# A minibinder against an Actinoplanes cyclic nucleotide-binding domain

The site on this cyclic nucleotide-binding domain-containing protein from Actinoplanes posed a problem of mixed chemistry. Its helices and loops placed greasy side chains among charged ones, so a partner had to cover nonpolar surface without stranding polar groups away from water. The binder was a 94-residue miniprotein. All structures and effects on binding described here came from prediction, not from laboratory measurement.

Target sequence: MPDLTTFDMLALHPLLADLPTAWLRRLTAHARPVDHGRGQRLFRAGAPIELVWLVYSGHVLLDLAVPGRGDVVVDRCEEFVGWAALVRARRWDFGGVVGDDLYAVEFHAAGLRDQLADDPDLRCELYARLLTVADGGLLATRRRLPLP

Starting binder: SDADLDVKVRLLEREPGVIRLAVRSLDPERIARELSKKYGVSSQTFPIAGYRLKSSLFMISSDGDIDLDEVERIIRRASDRPVHFFYDEELKRR

Backbone model:
């Protein structure tokens, strides 16, 4: 069986798989594959965003510490954890705990932002794809609301 | 759109007698079966939640050099959707 490089991993993910080879190579410089077990805390609300994750399998539960109740799960993220950091966010609005064994590509957020600043065509295309991810999450949230 | 379901193939590596492909398809197993009629094939599919296309890594082997045009023809024949190939320009020129 073939050995997986970081480039191979990026080429396999549907969000990135049909990008030009040169763009995938530029993204690779900021990325590595990671595994995290269920229950692992990845970040806490208010902390600086240093890492973001493109998810292959598993998911991250988003939570808030509520006085008297502990950490309360408020959402889950199944595709790209922390994508808002590629735009404006610099601190987590929620904590994140691995809800199911996570297989992902981890990016250094600052490095990836710098790459996108240097590559506006890549940035434009990546942002368009991330808008689709964000739109899907919004639609899922609307379906859960008790609306007439 | 239906174009989102098209087969996408990326040449990852090319050596004498071995090529590796990243394949996105609704049915990578059919592609592997058709290629196996002529080549040694090993594949691994990575189920990625939330997407209809399956992402697979193929390793194709032969005793002699592998004709990429023939591999492309077999993949097109094995696919119900249009096939788009993505090449590293250096690997393609070899």
């Amino acid at each position: 069986m073939p050995d997986l490089t970081t480039f191979d991993m990026l080429a396999l993910h549907p969000l990135l798989a049909d990008l030009p080879t040169a763009w995938l190579r530029r993204l690779t410089a900021h990325a590595r594959p990671v595994d995290h077990g269920r229950g692992q805390r990845l970040f806490r609300a208010g902390a600086p965003i240093e890492l973001v994750w493109l998810v292959y399998s598993g998911h991250v539960l988003l939570d808030l510490a509520v006085p008297g109740r502990g950490d309360v799960v408020v959402d889950r993220c199944e595709e790209f954890v922390g994508w808002a950091a590629l735009v404006r966010a610099r601190r987590w609005d929620f904590g994140g705990v691995v809800g199911d064994d996570l297989y992902a590509v981890e990016f250094h957020a600052a490095g990836l932002r710098d790459q996108l600043a240097d590559d506006p065509d890549l940035r434009c295309e990546l942002y368009a794809r991330l808008l689709t991810v964000a739109d899907g999450g919004l639609l899922a949230t609307r379906r859960r609301l008790p609306l007439p | 759109s239906d174009a989102d379901l098209d087969v996408k193939v990326r040449l990852l590596e090319r050596e004498p007698g071995v090529i590796r492909l990243a394949v996105r398809s609704l049915d990578p197993e059919r592609i592997a079966r058709e290629l196996s009629k002529k080549y040694g094939v090993s594949s691994q599919t990575f189920p990625i939640a939330g997407y209809r296309l399956k992402s697979s890594l193929f390793m194709i082997s032969s005793d002699g050099d592998i004709d990429l045009d023939e591999v492309e023809r077999i993949i097109r024949r094995a696919s119900d959707r249009p096939v788009h190939f993505f090449y590293d320009e250096e690997l393609k020129r070899r």

Each mutant carried a pair of substitutions in the binder and was compared with the baseline, the best design up to that point.

## The binder's loops and first strand

Following p.Ile48Leu/p.Asp88Leu, predicted binding to the target was reduced. In a binder loop, Ile48 had rested against target His13, Pro14 and Tyr56, and leucine, branched differently, no longer reached His13. Binder Asp88, in another loop, had formed a salt bridge with target Arg25 that an uncharged leucine could not replace. Either loss could have contributed, and the starting design remained the baseline.

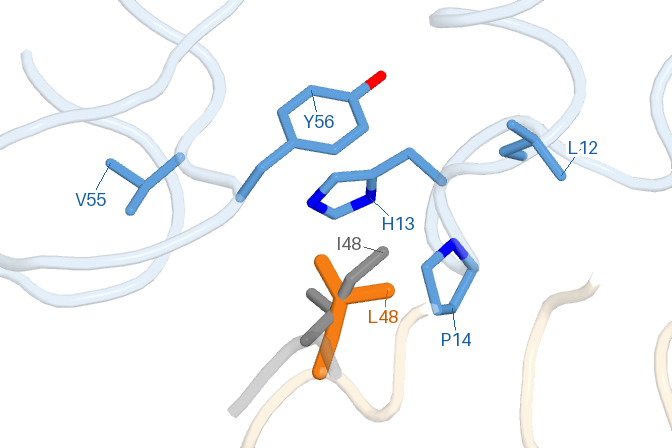
The p.Ile48Leu substitution beside target His13, Pro14 and Tyr56, with the old side chain gray, the new one orange and target residues blue. These views use one predicted model apiece and draw its polar contacts as dashes; the description keeps to bonds found in a majority of the models.

The binder was altered by p.Arg10Ala/p.Ile48Tyr. Its modelled grip was thereby loosened greatly. From strand 1, binder Arg10 had hydrogen-bonded to target Thr21 and the backbone of Ala17 and Leu19, while leaning on Leu24. Alanine did none of this, and the salt bridge to target Arg25 also disappeared. Tyrosine kept the partners of Ile48, making the missing arginine the likelier cause.

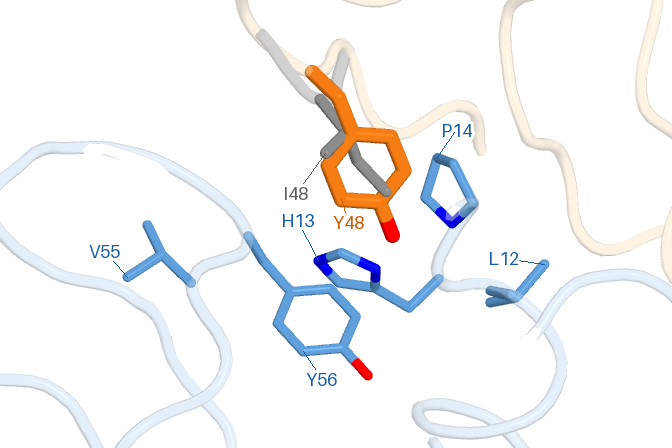
The p.Ile48Tyr substitution near target His13, Pro14 and Tyr56.

## Around target Ala17 and Asp18

The p.Leu53Gln/p.Phe86Tyr mutant was predicted to grip the target more firmly than the baseline. Binder loop position 53 had no lasting target contact with either side chain, and position 86, on strand 5, lay against target Asp18 before and after. Added polarity may have suited a loop and the neighbourhood of a carboxylate, but the contacts did not explain the gain. This mutant became the baseline.

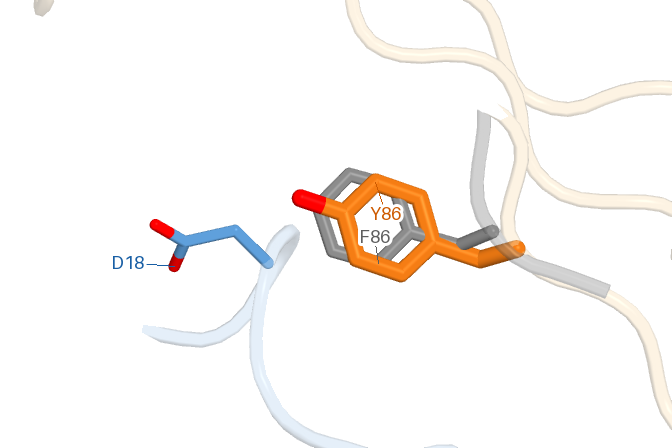
The p.Phe86Tyr substitution next to target Asp18.

The binder bearing p.Arg24Asn/p.Lys37Glu engaged the target more tightly in the model. On strand 2, binder Arg24 had lain across target Pro14 and Ala17. The shorter asparagine kept Ala17 and hydrogen-bonded to the backbone of target Leu12, against which binder Leu57 now also settled. Position 37, in helix 1, had no stable contact either way. The new hydrogen bond was a plausible contributor, though its effect was not isolated. Both substitutions were carried forward into the new baseline.

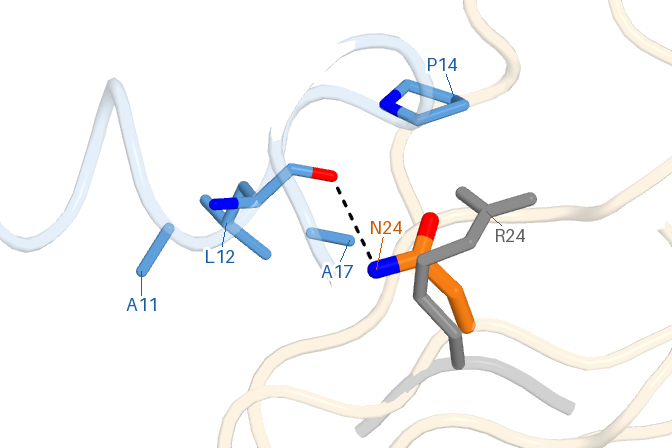
The p.Arg24Asn substitution among target Ala11, Leu12, Pro14 and Ala17.

Following p.Arg10Met/p.Asp88Gly, the binder was expected to bind far less tightly. Methionine lay along target Ala17, Asp18, Thr21 and Leu24 but could not donate arginine's hydrogen bonds. Glycine exchanged the salt bridge with target Arg25 for a backbone hydrogen bond to Thr21. Binder Leu91 found new packing, which apparently fell short of replacing the lost polar interactions.

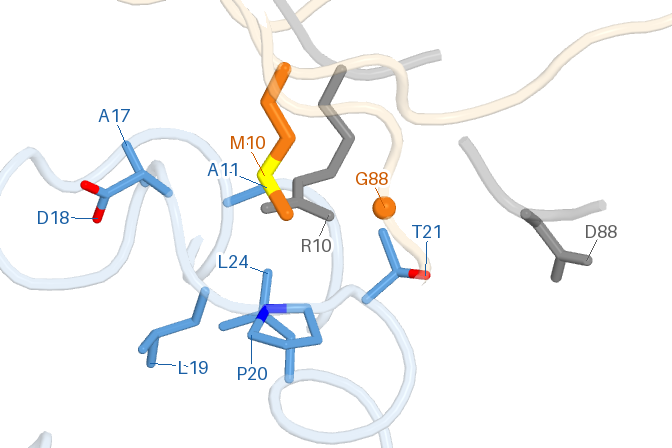
The p.Arg10Met/p.Asp88Gly substitutions around target Ala17, Asp18, Thr21 and Leu24.

## Target Leu12 and the N-terminus

Next came p.Lys8Asn/p.Phe46Tyr. The predicted outcome was essentially no change in affinity. Binder position 8, on strand 1, still touched target Asp18. On strand 3, Phe46 had covered target Met1, Pro2 and Leu12, whereas tyrosine covered Leu4 and Leu12. Either ring seemed to suit this nonpolar patch, and the baseline was retained.

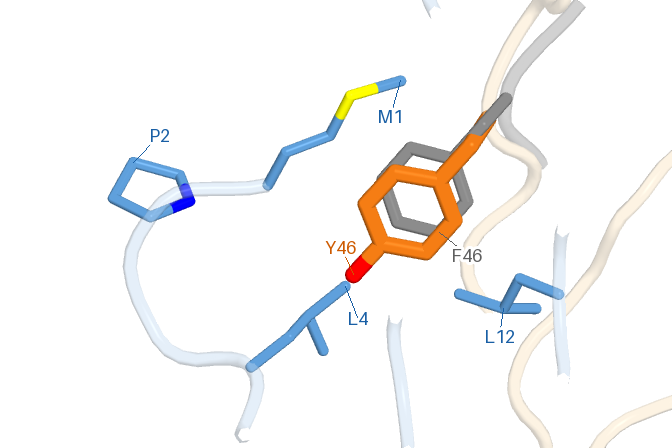
The p.Phe46Tyr substitution by target Met1, Pro2, Leu4 and Leu12.

Following p.Phe46Asp/p.Asp88Lys, computed binding was sharply reduced. A small carboxylate at binder position 46 lost the ring's packing on target Met1, Pro2 and Leu12. Lysine at position 88 carried the same charge as target Arg25, and that salt bridge vanished. Both changes were chemical mismatches, so their shares of the loss could not be separated.

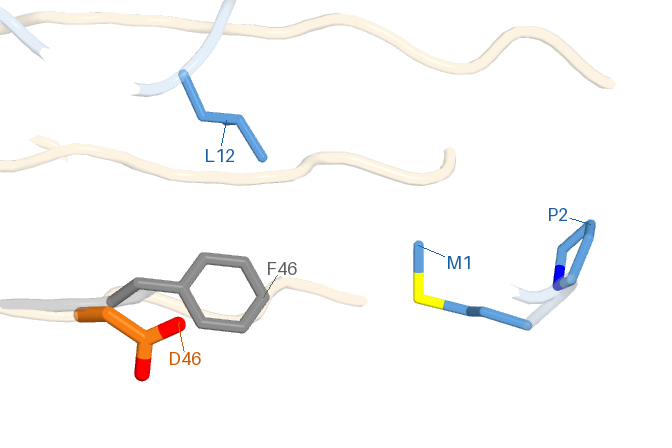
The p.Phe46Asp substitution facing target Met1, Pro2 and Leu12.

The binder was altered by p.Ser55His/p.Tyr86Val, and its predicted grip was loosened considerably. On strand 4, binder Ser55 had nestled against target Leu12 and hydrogen-bonded to its backbone. Histidine touched Pro14 instead, and binder Asn24 lost its own bond to that backbone, suggesting that the ring crowded the spot. Valine still met target Asp18, though a cost from its smaller surface could not be excluded.

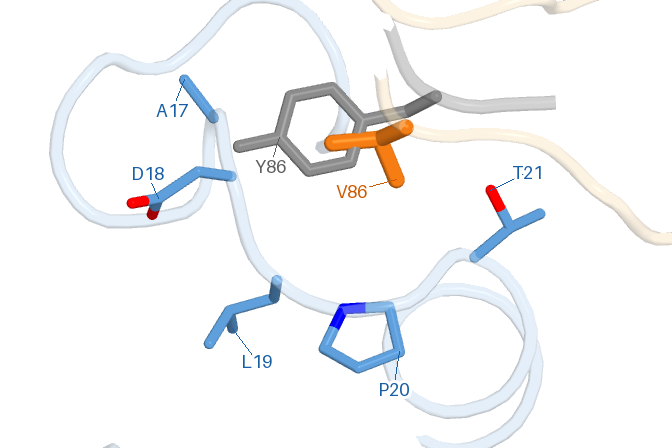
The p.Tyr86Val substitution alongside target Ala17, Asp18, Leu19 and Pro20.

## The target loop from His13 to Pro20

The p.Arg10Lys/p.Ile48Gln mutant was predicted to hold the target much less firmly than the baseline. Lysine kept the positive charge and bonded to the backbone of target Leu16, Ala17 and Leu19, but lost the hydrogen bond to Thr21. Polar glutamine retained Pro14 while giving up His13 and Tyr56. The loss could have reflected thinner packing there, the absence of arginine's broad guanidinium group, or both.

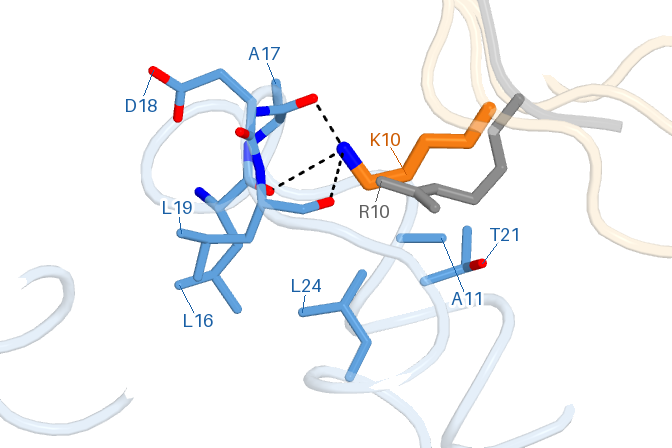
The p.Arg10Lys substitution near target Leu16, Ala17, Leu19 and Thr21.

The binder bearing p.Arg10Leu/p.Ser55Arg engaged the target far less tightly in the prediction. Leucine merely lay against target Thr21, without any of arginine's hydrogen bonds. Arginine at position 55 preserved the bond to the target Leu12 backbone, but binder Asn24 lost its bond there, and binder Ile48 and Tyr51 left target His13. As with histidine, extra bulk seemed to disturb the neighbours.

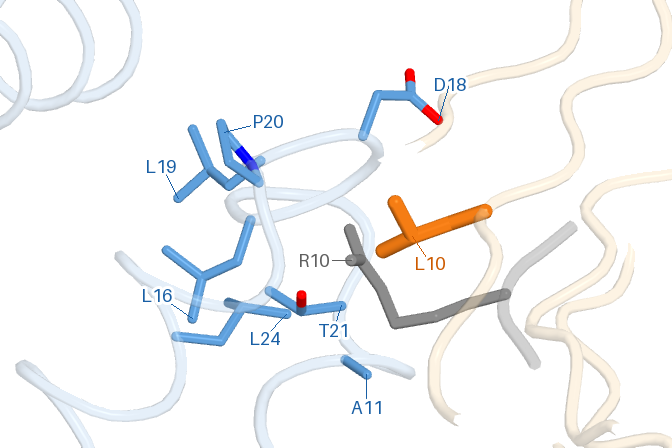
The p.Arg10Leu substitution near target Leu19, Thr21 and Leu24.

## The surfaces around target Asp8 and Pro14

Following p.Arg20Gln/p.Tyr51Arg, the binder was expected to bind much more weakly. On strand 2, binder Arg20 had formed a salt bridge with target Asp8, whereas glutamine found no steady partner. Binder Tyr51, in a loop, had rested on target His13 and Pro14. Arginine kept Pro14 and paired with target Glu79, but the new salt bridge evidently did not offset the losses.

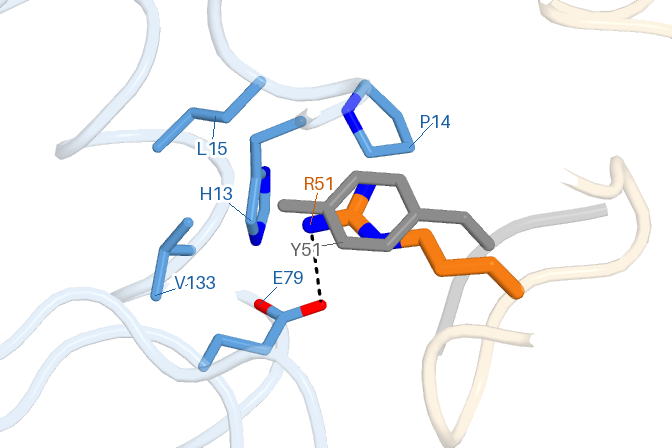
The p.Tyr51Arg substitution near target His13, Pro14 and Glu79.

For p.Asn24Ile/p.Tyr51Arg, the predicted outcome was roughly unchanged affinity. Isoleucine traded the backbone hydrogen bond for packing on target Leu12 and Pro14, while keeping Ala17. Arginine at position 51 touched only Pro14 this time. Its tolerance here pointed toward p.Arg20Gln as the larger problem in the previous mutant, unless isoleucine was masking a cost. The baseline stayed in place.

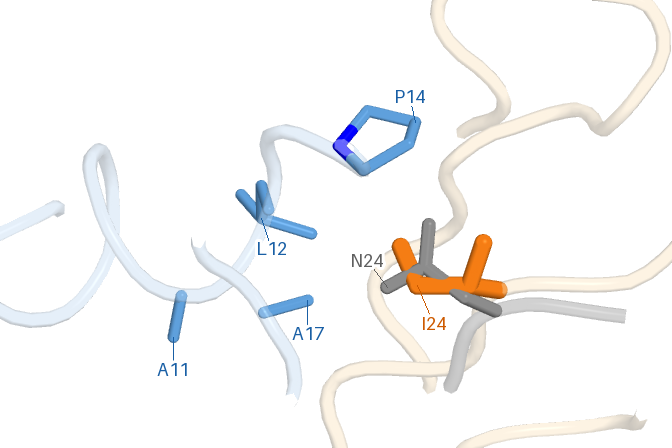
The p.Asn24Ile substitution among target Leu12, Pro14 and Ala17.

Following p.Arg20Met/p.Ile48Met, modelled binding was about the same, and neither substitution was adopted. Methionine at position 20 gave up the salt bridge to target Asp8 but reached Pro2 and Leu4, so nonpolar packing may have compensated in a way that glutamine had not. At position 48, the flexible methionine preserved the contacts with target His13, Pro14 and Tyr56.

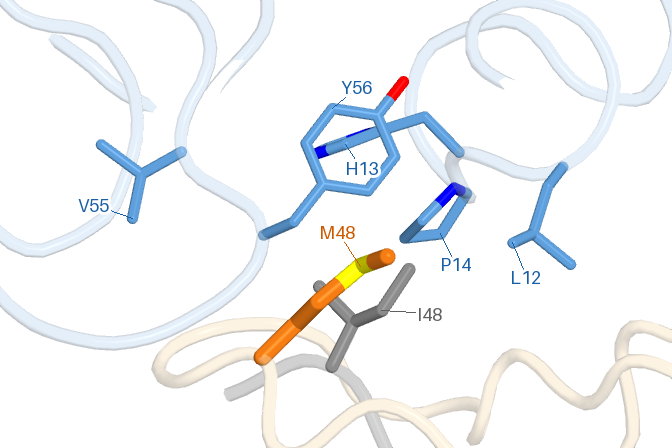
The p.Ile48Met substitution beside target His13, Pro14 and Tyr56.

The binder was altered by p.Tyr51Leu/p.Ser55Ala. Its computed grip was thereby loosened. Leucine stayed on target Pro14 but lost His13. Alanine fitted against target Leu12 and Pro14, yet lacked the hydroxyl that had bonded to the Leu12 backbone. Since an earlier mutant had tolerated losing the same His13 contact, the missing hydroxyl was a reasonable suspect.

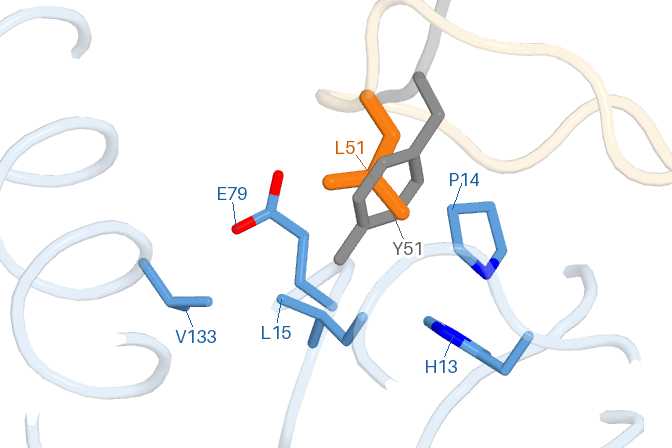
The p.Tyr51Leu substitution near target His13 and Pro14.

The p.Ile48Ser/p.Tyr51Gly mutant was predicted to grip the target far less firmly than the baseline. Serine only grazed target Tyr56, and glycine made no consistent contact. Together they stripped this binder loop of its cover over target His13 and Pro14, and glycine may also have made the loop more mobile.

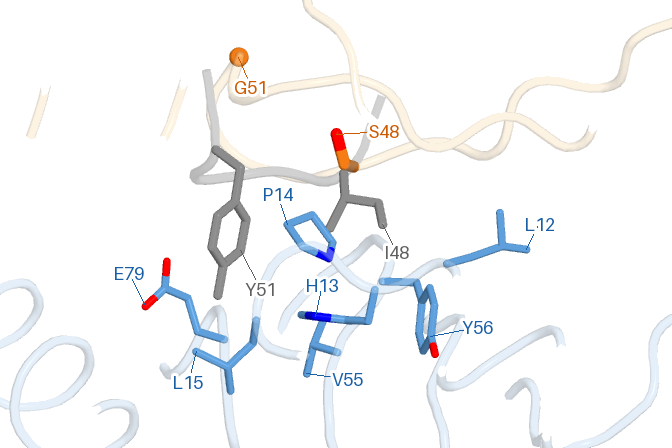
The p.Ile48Ser/p.Tyr51Gly substitutions opposite target His13, Pro14 and Tyr56.

The binder bearing p.Arg20Asp/p.Tyr51His engaged the target less tightly in the model. Aspartate could not pair with the like-charged target Asp8 and gained no other contact, while histidine kept Pro14 but not His13. The contacts did not explain why this charge reversal fared less badly than the mutant with glutamine at position 20.

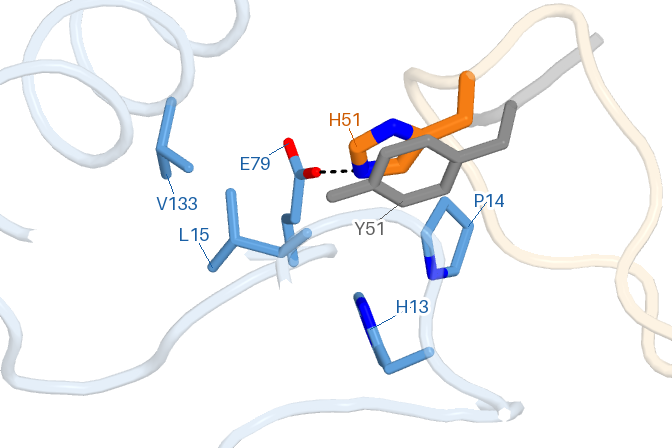
The p.Tyr51His substitution by target His13 and Pro14.

## The whole interface

The best design overall carried p.Arg24Asn/p.Lys37Glu/p.Leu53Gln/p.Phe86Tyr. It was predicted to bind far better than the starting design, and its interface was modelled with confidence.

Final binder: SDADLDVKVRLLEREPGVIRLAVNSLDPERIARELSEKYGVSSQTFPIAGYRQKSSLFMISSDGDIDLDEVERIIRRASDRPVHFYYDEELKRR

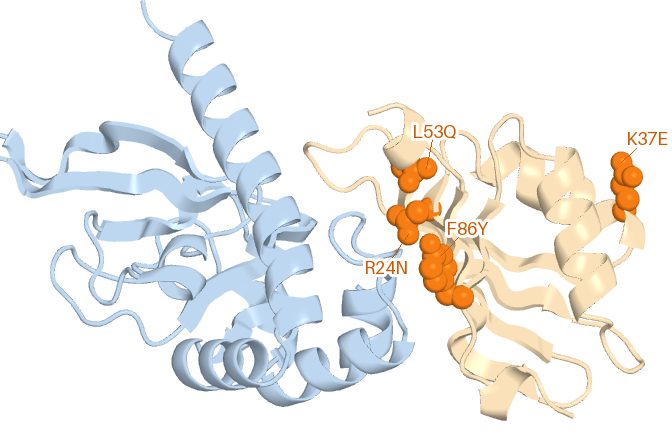
The final complex, with the target pale blue, the binder pale orange and the side chains that differ from the start as orange spheres.

Because substitutions came in pairs, preferences at single positions remained inferences. The predictions favored arginine at binder position 10, bonding to target Thr21 and the Ala17 and Leu19 backbone, and aspartate at 88, opposite target Arg25. They also favored a small hydrogen-bonding serine at 55, against target Leu12. Asparagine or isoleucine served at 24, and position 20 did best with arginine for target Asp8 or methionine for the nearby nonpolar residues.

For packing, the predictions favored an aromatic ring at binder position 46 over target Leu12, and isoleucine or methionine at 48 across target His13, Pro14 and Tyr56. Tyrosine suited both 51, on target Pro14, and 86, beside target Asp18. The changes to avoid were replacing Arg10 or Asp88, adding bulk at 55, putting an acid at 20 or 46, and shrinking the side chains at 48 and 51 together.